Target: type II toxin-antitoxin system VapC family toxin, from Bacteria.

Target sequence: MIVYLDNSALNRPFDDQKQARIWLETLALSVILQLIETGAVEAVRSPAQDLENSENPFALRQQWVDKCLRLARRAVALDATVKTRALDCERQGLKPLDALHVASAERAGVTHFLTCDDRLQRRYSGTMIVLNPVDFVLLWSEENP

Starting binder, a 77-residue minibinder and the first parent sequence: MRERESSRDVIYDLRDFLIDEVLRFYDPDTPPDDPRFRFYKFIFPDGFPFDLDDPDDRNRFVSIVIKFLKQYKKEEK

Co-folded model of the target and the binder:
Amino acid sequence: MIVYLDNSALNRPFDDQKQARIWLETLALSVILQLIETGAVEAVRSPAQDLENSENPFALRQQWVDKCLRLARRAVALDATVKTRALDCERQGLKPLDALHVASAERAGVTHFLTCDDRLQRRYSGTMIVLNPVDFVLLWSEENP
Amino acid sequence: MRERESSRDVIYDLRDFLIDEVLRFYDPDTPPDDPRFRFYKFIFPDGFPFDLDDPDDRNRFVSIVIKFLKQYKKEEK
């Protein structure tokens, strides 16, 4: 499994933990980060994550995301192929940054795109399985008993 | 190498954050279906301290969370 965590997943610890869904997604993120660090799952990063992170006004949240992204062992470049695919994803209804995320992940051969954004999950059409971090942990557990 | 040591800090920090959220909402009036309270009861009596430097405890954390998520999803309304 090759994974990509978008910034909605990476920022979950800073969202309202009183909401059951958000706390469960944060719990799942803790497992996913461990699986990446041990090498049980390969993580990929891209400039799209850094670009979105640079817009975060909270320095401690930016530092958190930067540290998480350092767990990724491979990075993909924002090349012409990525840019062309991102424009196509925008035309299909994805927000500009979401389009860069999925196009970059596709270019890197990501199999599982991990997001907490239900709109991205519904609107995406392409080669990857797009799923919530909770569903990914459950899926991984069935494939790695 | 040195960045790997720094990167592991996020795993510790997130686990500490999650444990603190569980302890923050521990009181007798907490709704029984709050997932933080259910997670507290799920890991009791073995408690919270997992030694991340011990490979067995790291594996136990992953296993415990997976078991909890499976049980929670089955019981989701």

All structures and effects reported here are computed, the effects from how a structure prediction model judges each interface; none is measured.

### Trial 1: S6L and V10I

Both edits lie near the binder's N-terminus. Ser6, in the loop before helix 1, only grazes the target's Arg70. Val10, at the start of helix 1, sits against the target's Trp64, Lys67 and Cys68. The variant carrying S6L and V10I is predicted to bind the target better than the parent sequence. Leu6 now rests against target residues Leu60, Gln63, Trp64 and Lys67, while Ile10 keeps the contacts of Val10. The likely reason is added nonpolar surface beside Trp64, though the two edits are not separated. Both are carried forward into the parent sequence.

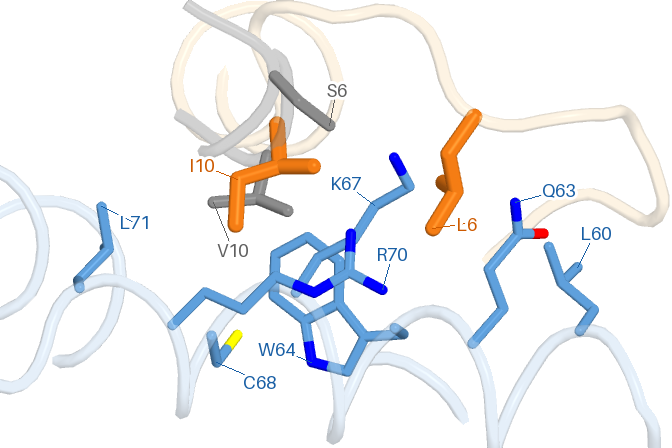
Close-up of S6L and V10I, with the old side chains in gray, the new ones in orange and the target's residues, including Leu60, Trp64 and Lys67, in blue. These views use one predicted model apiece and draw its polar contacts as dashes; the text goes by what most predictions agree on, which may be fewer bonds.

### Trial 2: R2M and L18M

Arg2, in the N-terminal loop, makes only slight contact with the target's Leu60. Leu18, in the middle of helix 1, fills a site formed by the target's Trp23, Thr26 and Leu27. Computationally, the binder carrying R2M and L18M binds far less favorably than the parent sequence, which stays unchanged. Met2 reaches the target's Phe14, but Met18 loses Trp23, and a backbone hydrogen bond between binder Met1 and target Pro13 disappears. The poorer fit against Trp23 may contribute; the pair does not show which edit matters more.

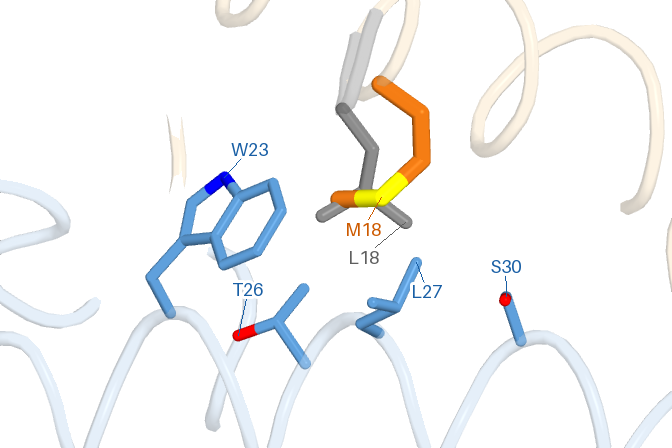
Close-up of L18M beside the target's Trp23, Thr26 and Leu27.

### Trial 3: I10V, I11L, R15A and R58W

I10V restores the original valine. Ile11, next along helix 1, packs against the target's Leu33, Gln34 and Glu37. The side chain of Arg15 hydrogen-bonds to the backbone of the target's Ser30 and to Gln34, and Arg58, in helix 3, forms a salt bridge with the target's Glu37. Engineered into the parent sequence, these four edits are predicted to loosen binding to the target, and none is kept. Leu11 holds the same neighbors as Ile11, but Ala15 has no steady contact, and Trp58 meets Gln34 without the salt bridge. The loss of polar and charged partners is a plausible cause, unproven for any single edit.

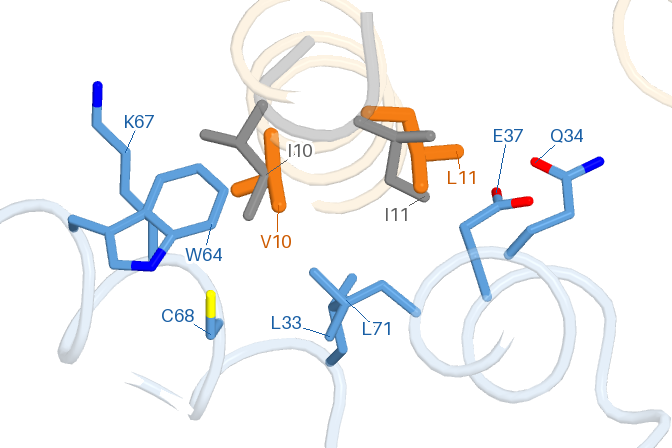
Close-up of I10V and I11L near the target's Trp64, Lys67, Leu33 and Glu37.

### Trial 4: R15M, E21Y, F61M and F68M

Arg15 again starts with its hydrogen bonds to the target's Ser30 and Gln34. Glu21, further along helix 1, lies against the target's Gln17, while Phe61 and Phe68, both in helix 3, each press on the target's Leu27. Binding of this binder to the target, given the four edits, is predicted to drop sharply, so the parent sequence stands. The model gives no trustworthy placement for the variant, so its contacts cannot explain the result. Losing two aromatic rings at once may weaken the helix 3 face, but that remains a guess.

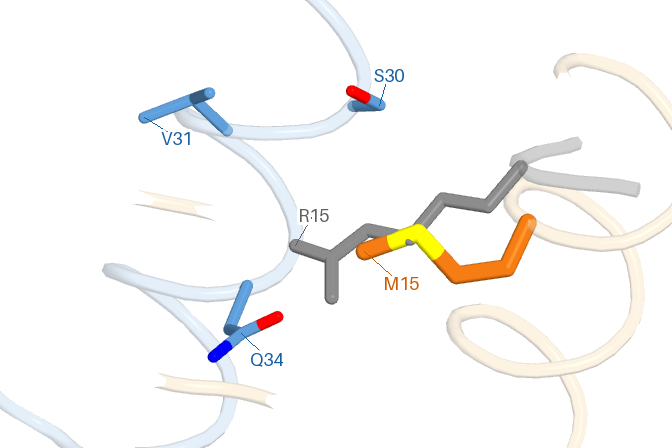
Close-up of R15M near the target's Ser30, Val31 and Gln34.

### Trial 5: R4I, I10L, R15Q and F61W

Arg4, in the N-terminal loop, hardly meets the target's Leu60. Ile10 packs on Trp64, Lys67 and Cys68, Arg15 bonds to Ser30 and Gln34, and Phe61 covers Leu27, all on the target. What is modeled in this case is all four edits together, and they appear to leave predicted binding about level with the parent sequence, which is retained. Ile4 gains Pro13 and Trp64, Leu10 adds Leu71, Gln15 keeps only the bond to Gln34, and Trp61 adds a hydrogen bond to Ser30. Against this, Met1 loses its contacts with Pro13 and Phe14. Gains and losses may roughly cancel.

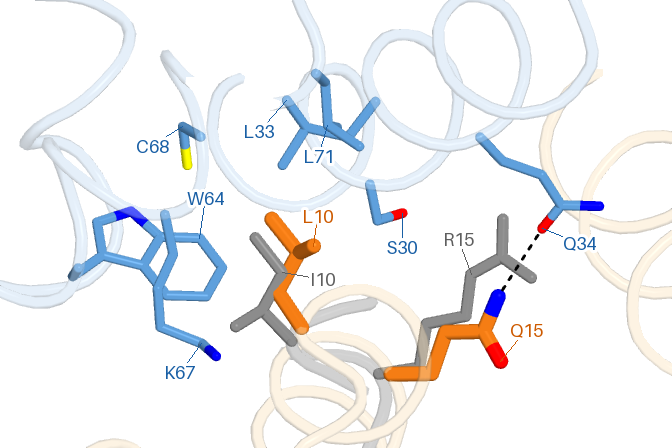
Close-up of I10L and R15Q near the target's Trp64, Leu71, Ser30 and Gln34.

### Trial 6: M1F and Y72I

Met1 pairs with the target's Pro13 through a backbone hydrogen bond and packs on Pro13, Phe14 and Trp64. Tyr72, near the end of helix 3, covers the target's Leu24. Binding-wise, the variant with M1F and Y72I is predicted to be impaired relative to the parent sequence, and neither edit is adopted. Phe1 keeps the packing but not the backbone bond, and Ile72 has no steady contact with the target. The smaller, nonaromatic side chain probably leaves Leu24 less covered, although M1F may share the cost.

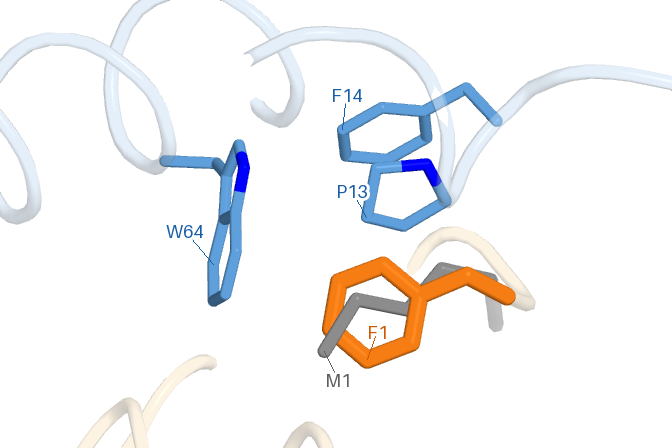
Close-up of M1F beside the target's Pro13, Phe14 and Trp64.

### Trial 7: R4I and K73R

Arg4 makes its marginal contact with the target's Leu60, and Lys73, close to the binder's C-terminus, lies along the target's Leu138. The variant carrying R4I and K73R is predicted to bind the target about as well as the parent sequence, which remains in place. Ile4 packs on Trp64, and Arg73 keeps Leu138 while forming a salt bridge with the target's Asp135. Met1, however, loses its backbone bond to Pro13 and its packing on Pro13 and Trp64. The new charge pair may be offset by that loss.

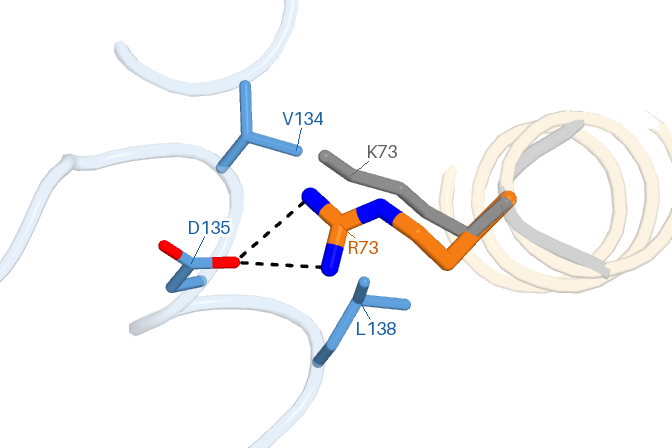
Close-up of K73R near the target's Asp135 and Leu138.

### Trial 8: F17L and E21N

Phe17 and Glu21 sit one turn apart on helix 1, and both rest against the target's Gln17. Computationally, the binder carrying F17L and E21N binds far less favorably than the parent sequence, which is not altered. Leu17 makes only a light contact with Pro13, and Asn21 only grazes Gln17 and Trp23. Elsewhere, Arg15 loses its bond to the backbone of Ser30. Both new side chains are smaller, which probably leaves this edge of the interface thinly covered.

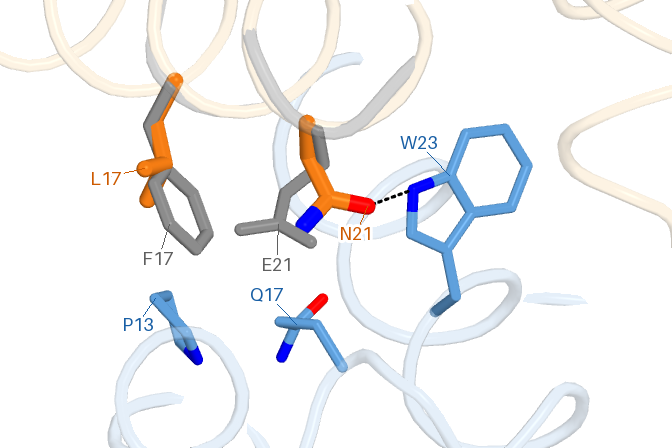
Close-up of F17L and E21N near the target's Pro13, Gln17 and Trp23.

### Trial 9: R15M and V65I

R15M returns with a different partner. Arg15 still bonds to the target's Ser30 and Gln34, while Val65, in helix 3, packs between the target's Leu27 and Val31. Engineered into the parent sequence, R15M and V65I are predicted to tighten binding to the target, and both are carried forward. Met15 gives up the hydrogen bonds and lies against Ser30; Ile65 keeps both of Val65's neighbors. Nearby, Ile66 gains Val31 and Leu69 gains Leu27, though Arg58 loses its salt bridge with Glu37. Fuller nonpolar packing is a reasonable explanation, with credit shared by the pair.

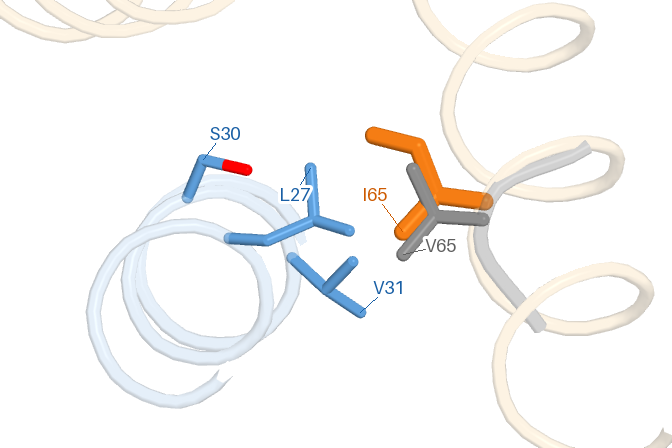
Close-up of V65I near the target's Leu27 and Val31.

### Trial 10: I10F, L14E, P35F and R36S

Ile10 packs on the target's Trp64, Lys67 and Cys68. Leu14, one turn later, is enclosed by Pro13, Leu29, Ser30 and Trp64. In helix 2, Pro35 touches Ala20, Trp23 and Leu24, and the side chain of Arg36 hydrogen-bonds to the backbone of Gln17 and Lys18. Binding of this binder to the target, given these edits, is predicted to fall steeply, and the parent sequence is unchanged. No reliable pose emerges, so new contacts cannot be read. A charged glutamate in Leu14's nonpolar setting is a likely liability, but the other edits may matter too.

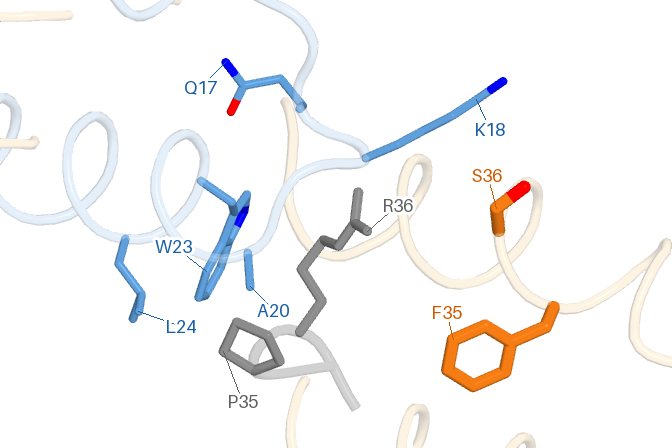
Close-up of P35F and R36S laid onto the parent's pose, near the target's Gln17, Lys18, Trp23 and Leu24.

### Trial 11: S7T, I10P, P35M and P55E

Ser7, in the N-terminal loop, brushes the target's Lys67. Ile10 and Pro35 have the contacts just described, and Pro55, in helix 3, has no steady contact. What is modeled in this case is the four edits together, and they appear to enhance predicted binding relative to the parent sequence; all four are carried forward. Thr7 changes little. Pro10 keeps Ile10's packing and adds a backbone hydrogen bond to Trp64, Met35 keeps Pro35's three neighbors, and Glu55 hydrogen-bonds to Gln34. The added polar contacts, made without losing the packing at positions 10 and 35, may account for the gain.

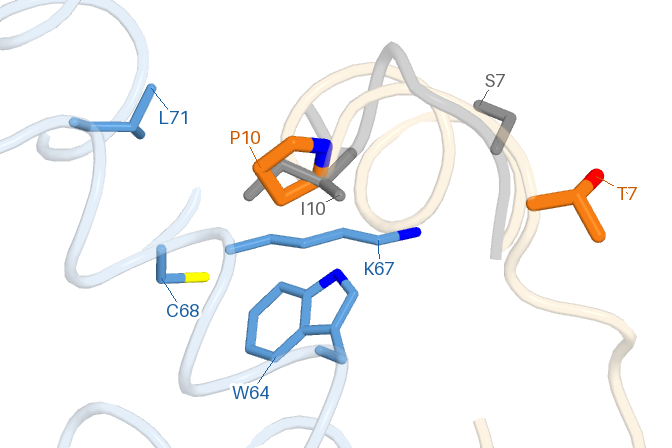
Close-up of S7T and I10P near the target's Trp64, Lys67 and Cys68.

### Trial 12: R2Y, I11D, M15T and I65Y

In the updated parent sequence, Arg2's side chain hydrogen-bonds to the backbone of the target's Phe14, despite lying near the like-charged Arg61. Ile11 packs on Leu33, Glu37 and Leu71, Met15 on Gln34, and Ile65 on Leu27 and Val31. Binding-wise, the variant with these four edits is predicted to be severely impaired, and the parent sequence is kept. Its pose is too uncertain to interpret. I11D would place a negative charge near the target's Glu37, a probable source of repulsion, but one of several possible causes.

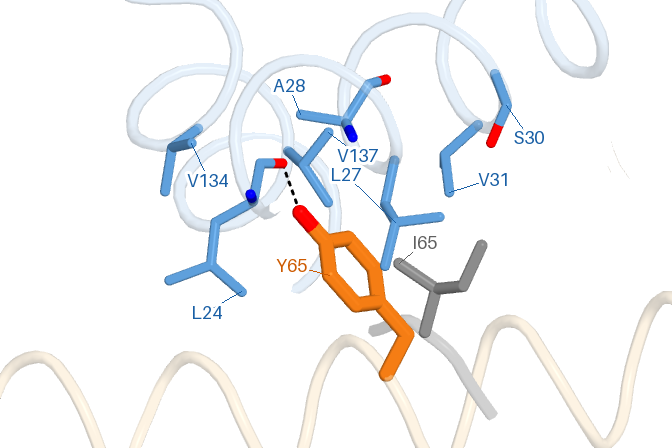
Close-up of I65Y near the target's Leu27, Ala28 and Val31.

### Trial 13: L18D, E21K, E55K and K73T

Leu18 still packs on the target's Trp23, Thr26 and Leu27, and Glu21 now lies against Trp23. Glu55 hydrogen-bonds to Gln34, while Lys73 pairs with Asp135 and packs on Leu138. The variant with all four edits is predicted to bind the target far worse than the parent sequence, which holds. Asp18, Lys21 and Lys55 have no steady target contact, and Thr73 keeps Leu138 but not the salt bridge. A charged aspartate is poorly suited to Leu18's largely nonpolar site, which is probably part of the loss.

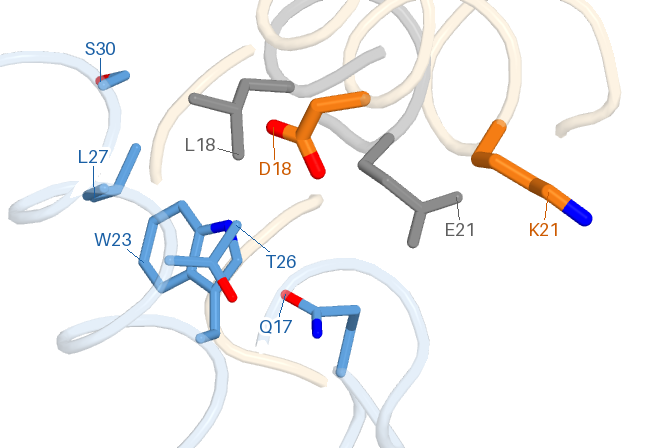
Close-up of L18D and E21K near the target's Trp23, Thr26 and Leu27.

### Trial 14: M1Y, P10Q, I66Y and K70Y

Met1 has its backbone bond to the target's Pro13 and packs on Pro13, Phe14 and Trp64. Pro10 packs on Trp64, Lys67 and Cys68 and bonds to Trp64 through its backbone. In helix 3, Ile66 meets Val31 and Trp140, and Lys70 lies on Leu138. Computationally, the binder carrying these edits binds much less favorably than the parent sequence, which is retained. The variant has no dependable pose. The bulk of two new tyrosines in helix 3 may be hard to accommodate, but the contacts cannot confirm it.

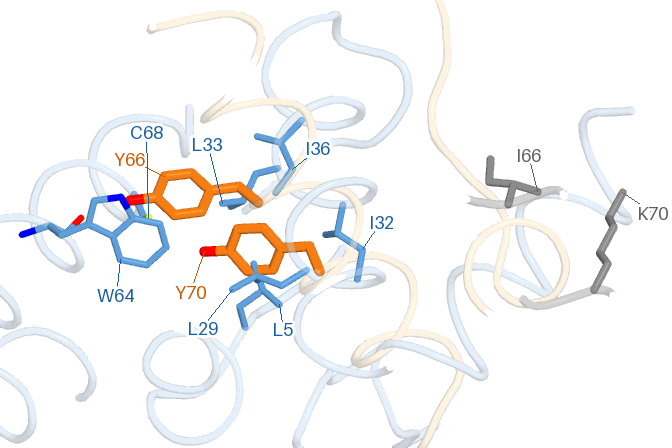
Close-up of I66Y and K70Y laid onto the parent's pose, with target residues including Leu29, Leu33 and Trp64.

### Trial 15: M1L, I11H, E21V and I65F

Before the edits, Met1 anchors the loop at the target's Pro13, Phe14 and Trp64, Ile11 packs on Leu33, Glu37 and Leu71, Glu21 touches Trp23, and Ile65 sits on Leu27 and Val31. Engineered into the parent sequence, the four edits are predicted to loosen binding greatly, and none is kept. The binder shifts on the target. Leu1 has no steady contact, His11 holds only Glu37, now with a hydrogen bond, and Val21 barely reaches Gln17 and Thr26. Phe65 gains Leu24 and Ala28, so more contact there does not rescue the variant; its extra bulk may help drive the shift.

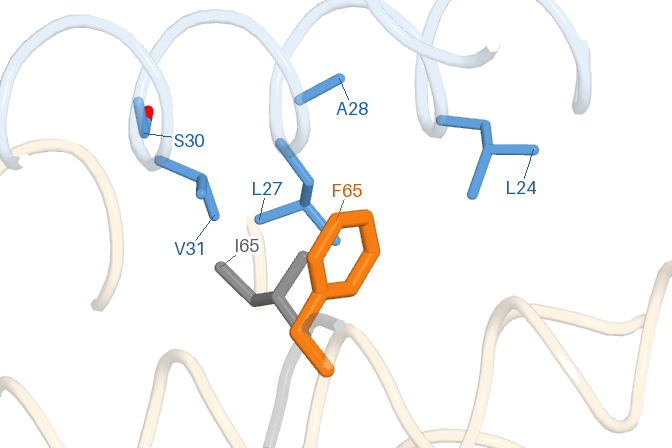
Close-up of I65F near the target's Leu24, Leu27, Ala28 and Val31.

### Trial 16: M1Q, F17Y, E21R and F68P

Met1 has the N-terminal contacts already described. Phe17 packs on the target's Gln17, Glu21 on Trp23, and Phe68, within helix 3, on Leu27. Binding of this binder to the target, given these edits, is predicted to collapse relative to the parent sequence, which is unchanged. No placement is reliable enough to compare contacts. Proline inside a helix tends to disrupt it, so F68P is a plausible contributor, though not an isolated one.

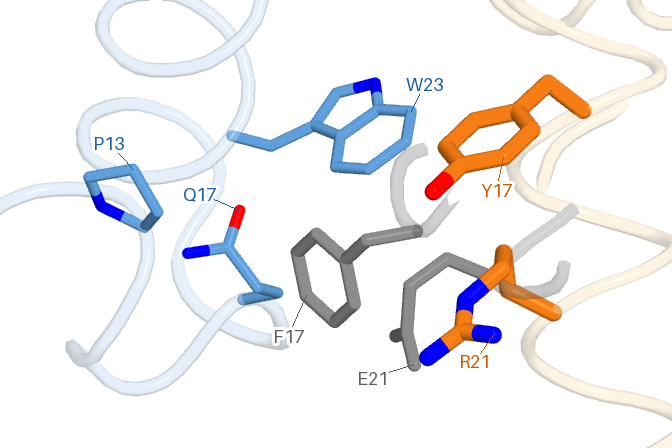
Close-up of F17Y and E21R laid onto the parent's pose, near the target's Pro13, Gln17 and Trp23.

### Trial 17: E55Y and I65L

Glu55 hydrogen-bonds to the target's Gln34, and Ile65 packs on Leu27 and Val31. What is modeled in this case is E55Y with I65L, and the pair appears to impair predicted binding strongly; the parent sequence stays as it is. Tyr55 only skims Gln34, without the hydrogen bond, while Leu65 keeps both of Ile65's neighbors. Glu21 and Val22 also lose Trp23. The lost bond may contribute, but these contacts do not fully explain so large an effect.

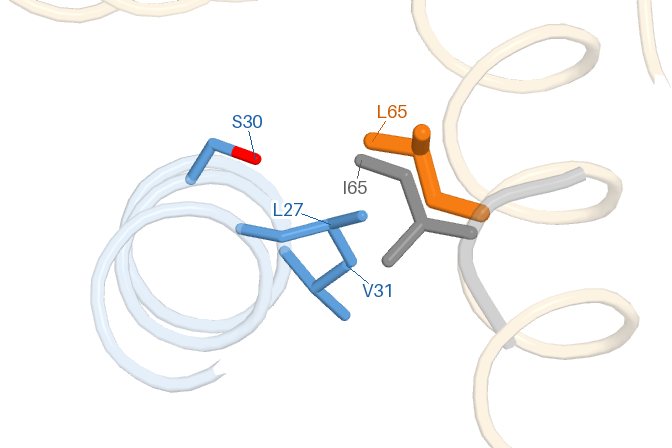
Close-up of I65L near the target's Leu27, Ser30 and Val31.

### Trial 18: R8K and L18E

Arg8, in the N-terminal loop, makes a backbone hydrogen bond to the target's Lys67, and Leu18 packs on Trp23, Thr26 and Leu27. Binding-wise, the variant with R8K and L18E is predicted to be impaired relative to the parent sequence, and neither edit is taken up. Lys8 barely meets Lys67. Glu18 keeps Trp23 and Leu27 and hydrogen-bonds to Ser30, but loses Thr26, and Pro10 loses its backbone bond to Trp64. A charged side chain in a mostly nonpolar site is the probable weakness, with R8K a possible partner in it.

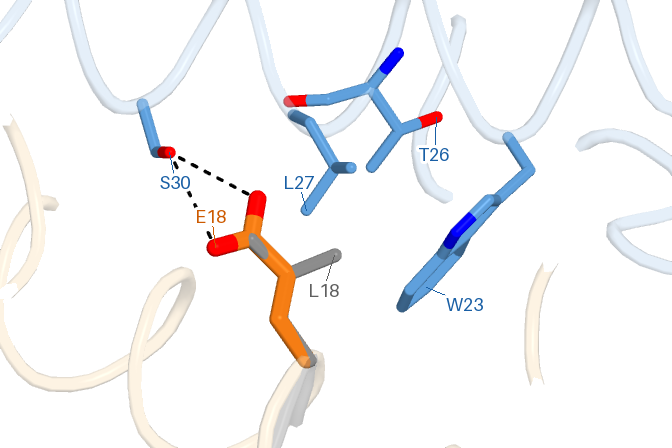
Close-up of L18E near the target's Trp23, Thr26, Leu27 and Ser30.

### The final design and what the target favors

The best design is the parent sequence set in Trial 11. Relative to the start it carries S6L, S7T, V10P, R15M, P35M, P55E and V65I, and it is predicted to bind far better.

Final binder: MRERELTRDPIYDLMDFLIDEVLRFYDPDTPPDDMRFRFYKFIFPDGFPFDLDDEDDRNRFVSIIIKFLKQYKKEEK

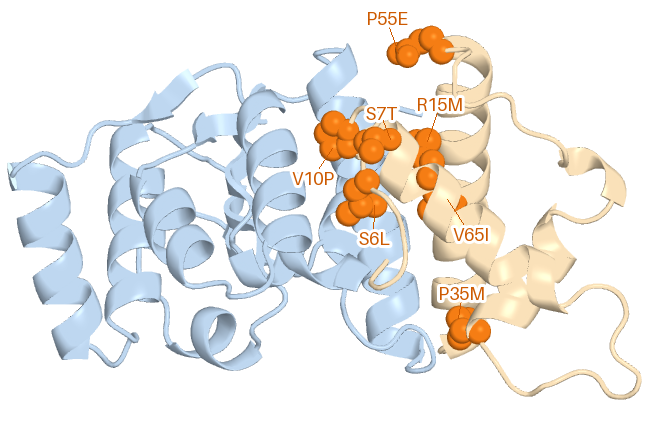
The whole final complex, with the target in pale blue, the binder in pale orange and the side chains that differ from the start as orange spheres.

The predictions favor a largely nonpolar binder face with a few polar contacts at its edges. On helix 1, Leu18 serves the target's Trp23, Thr26 and Leu27; methionine, aspartate and glutamate all accompany losses there. Ile11 and Leu14 also call for nonpolar side chains, and charge is best avoided at both. Position 10 is more tolerant: isoleucine, leucine and proline all appear in variants that hold or gain, while phenylalanine and glutamine appear only in poor ones.

On helix 3, Ile65 suits the groove at Leu27 and Val31. Leucine, phenylalanine and tyrosine fare badly there, always alongside other edits. Phe68 and Tyr72 are best left aromatic, and proline is best kept out of the middle of this helix. In helix 2, methionine at position 35 is compatible with the patch formed by Ala20, Trp23 and Leu24.

Among polar positions, Glu55 near Gln34 and a positive charge at position 73 near Asp135 look useful. At the N-terminus, every replacement of Met1 accompanies a loss, so its contacts with Pro13, Phe14 and Trp64 seem worth keeping. Because nearly every lesson comes from edits made together, each is a preference to test singly, not a rule.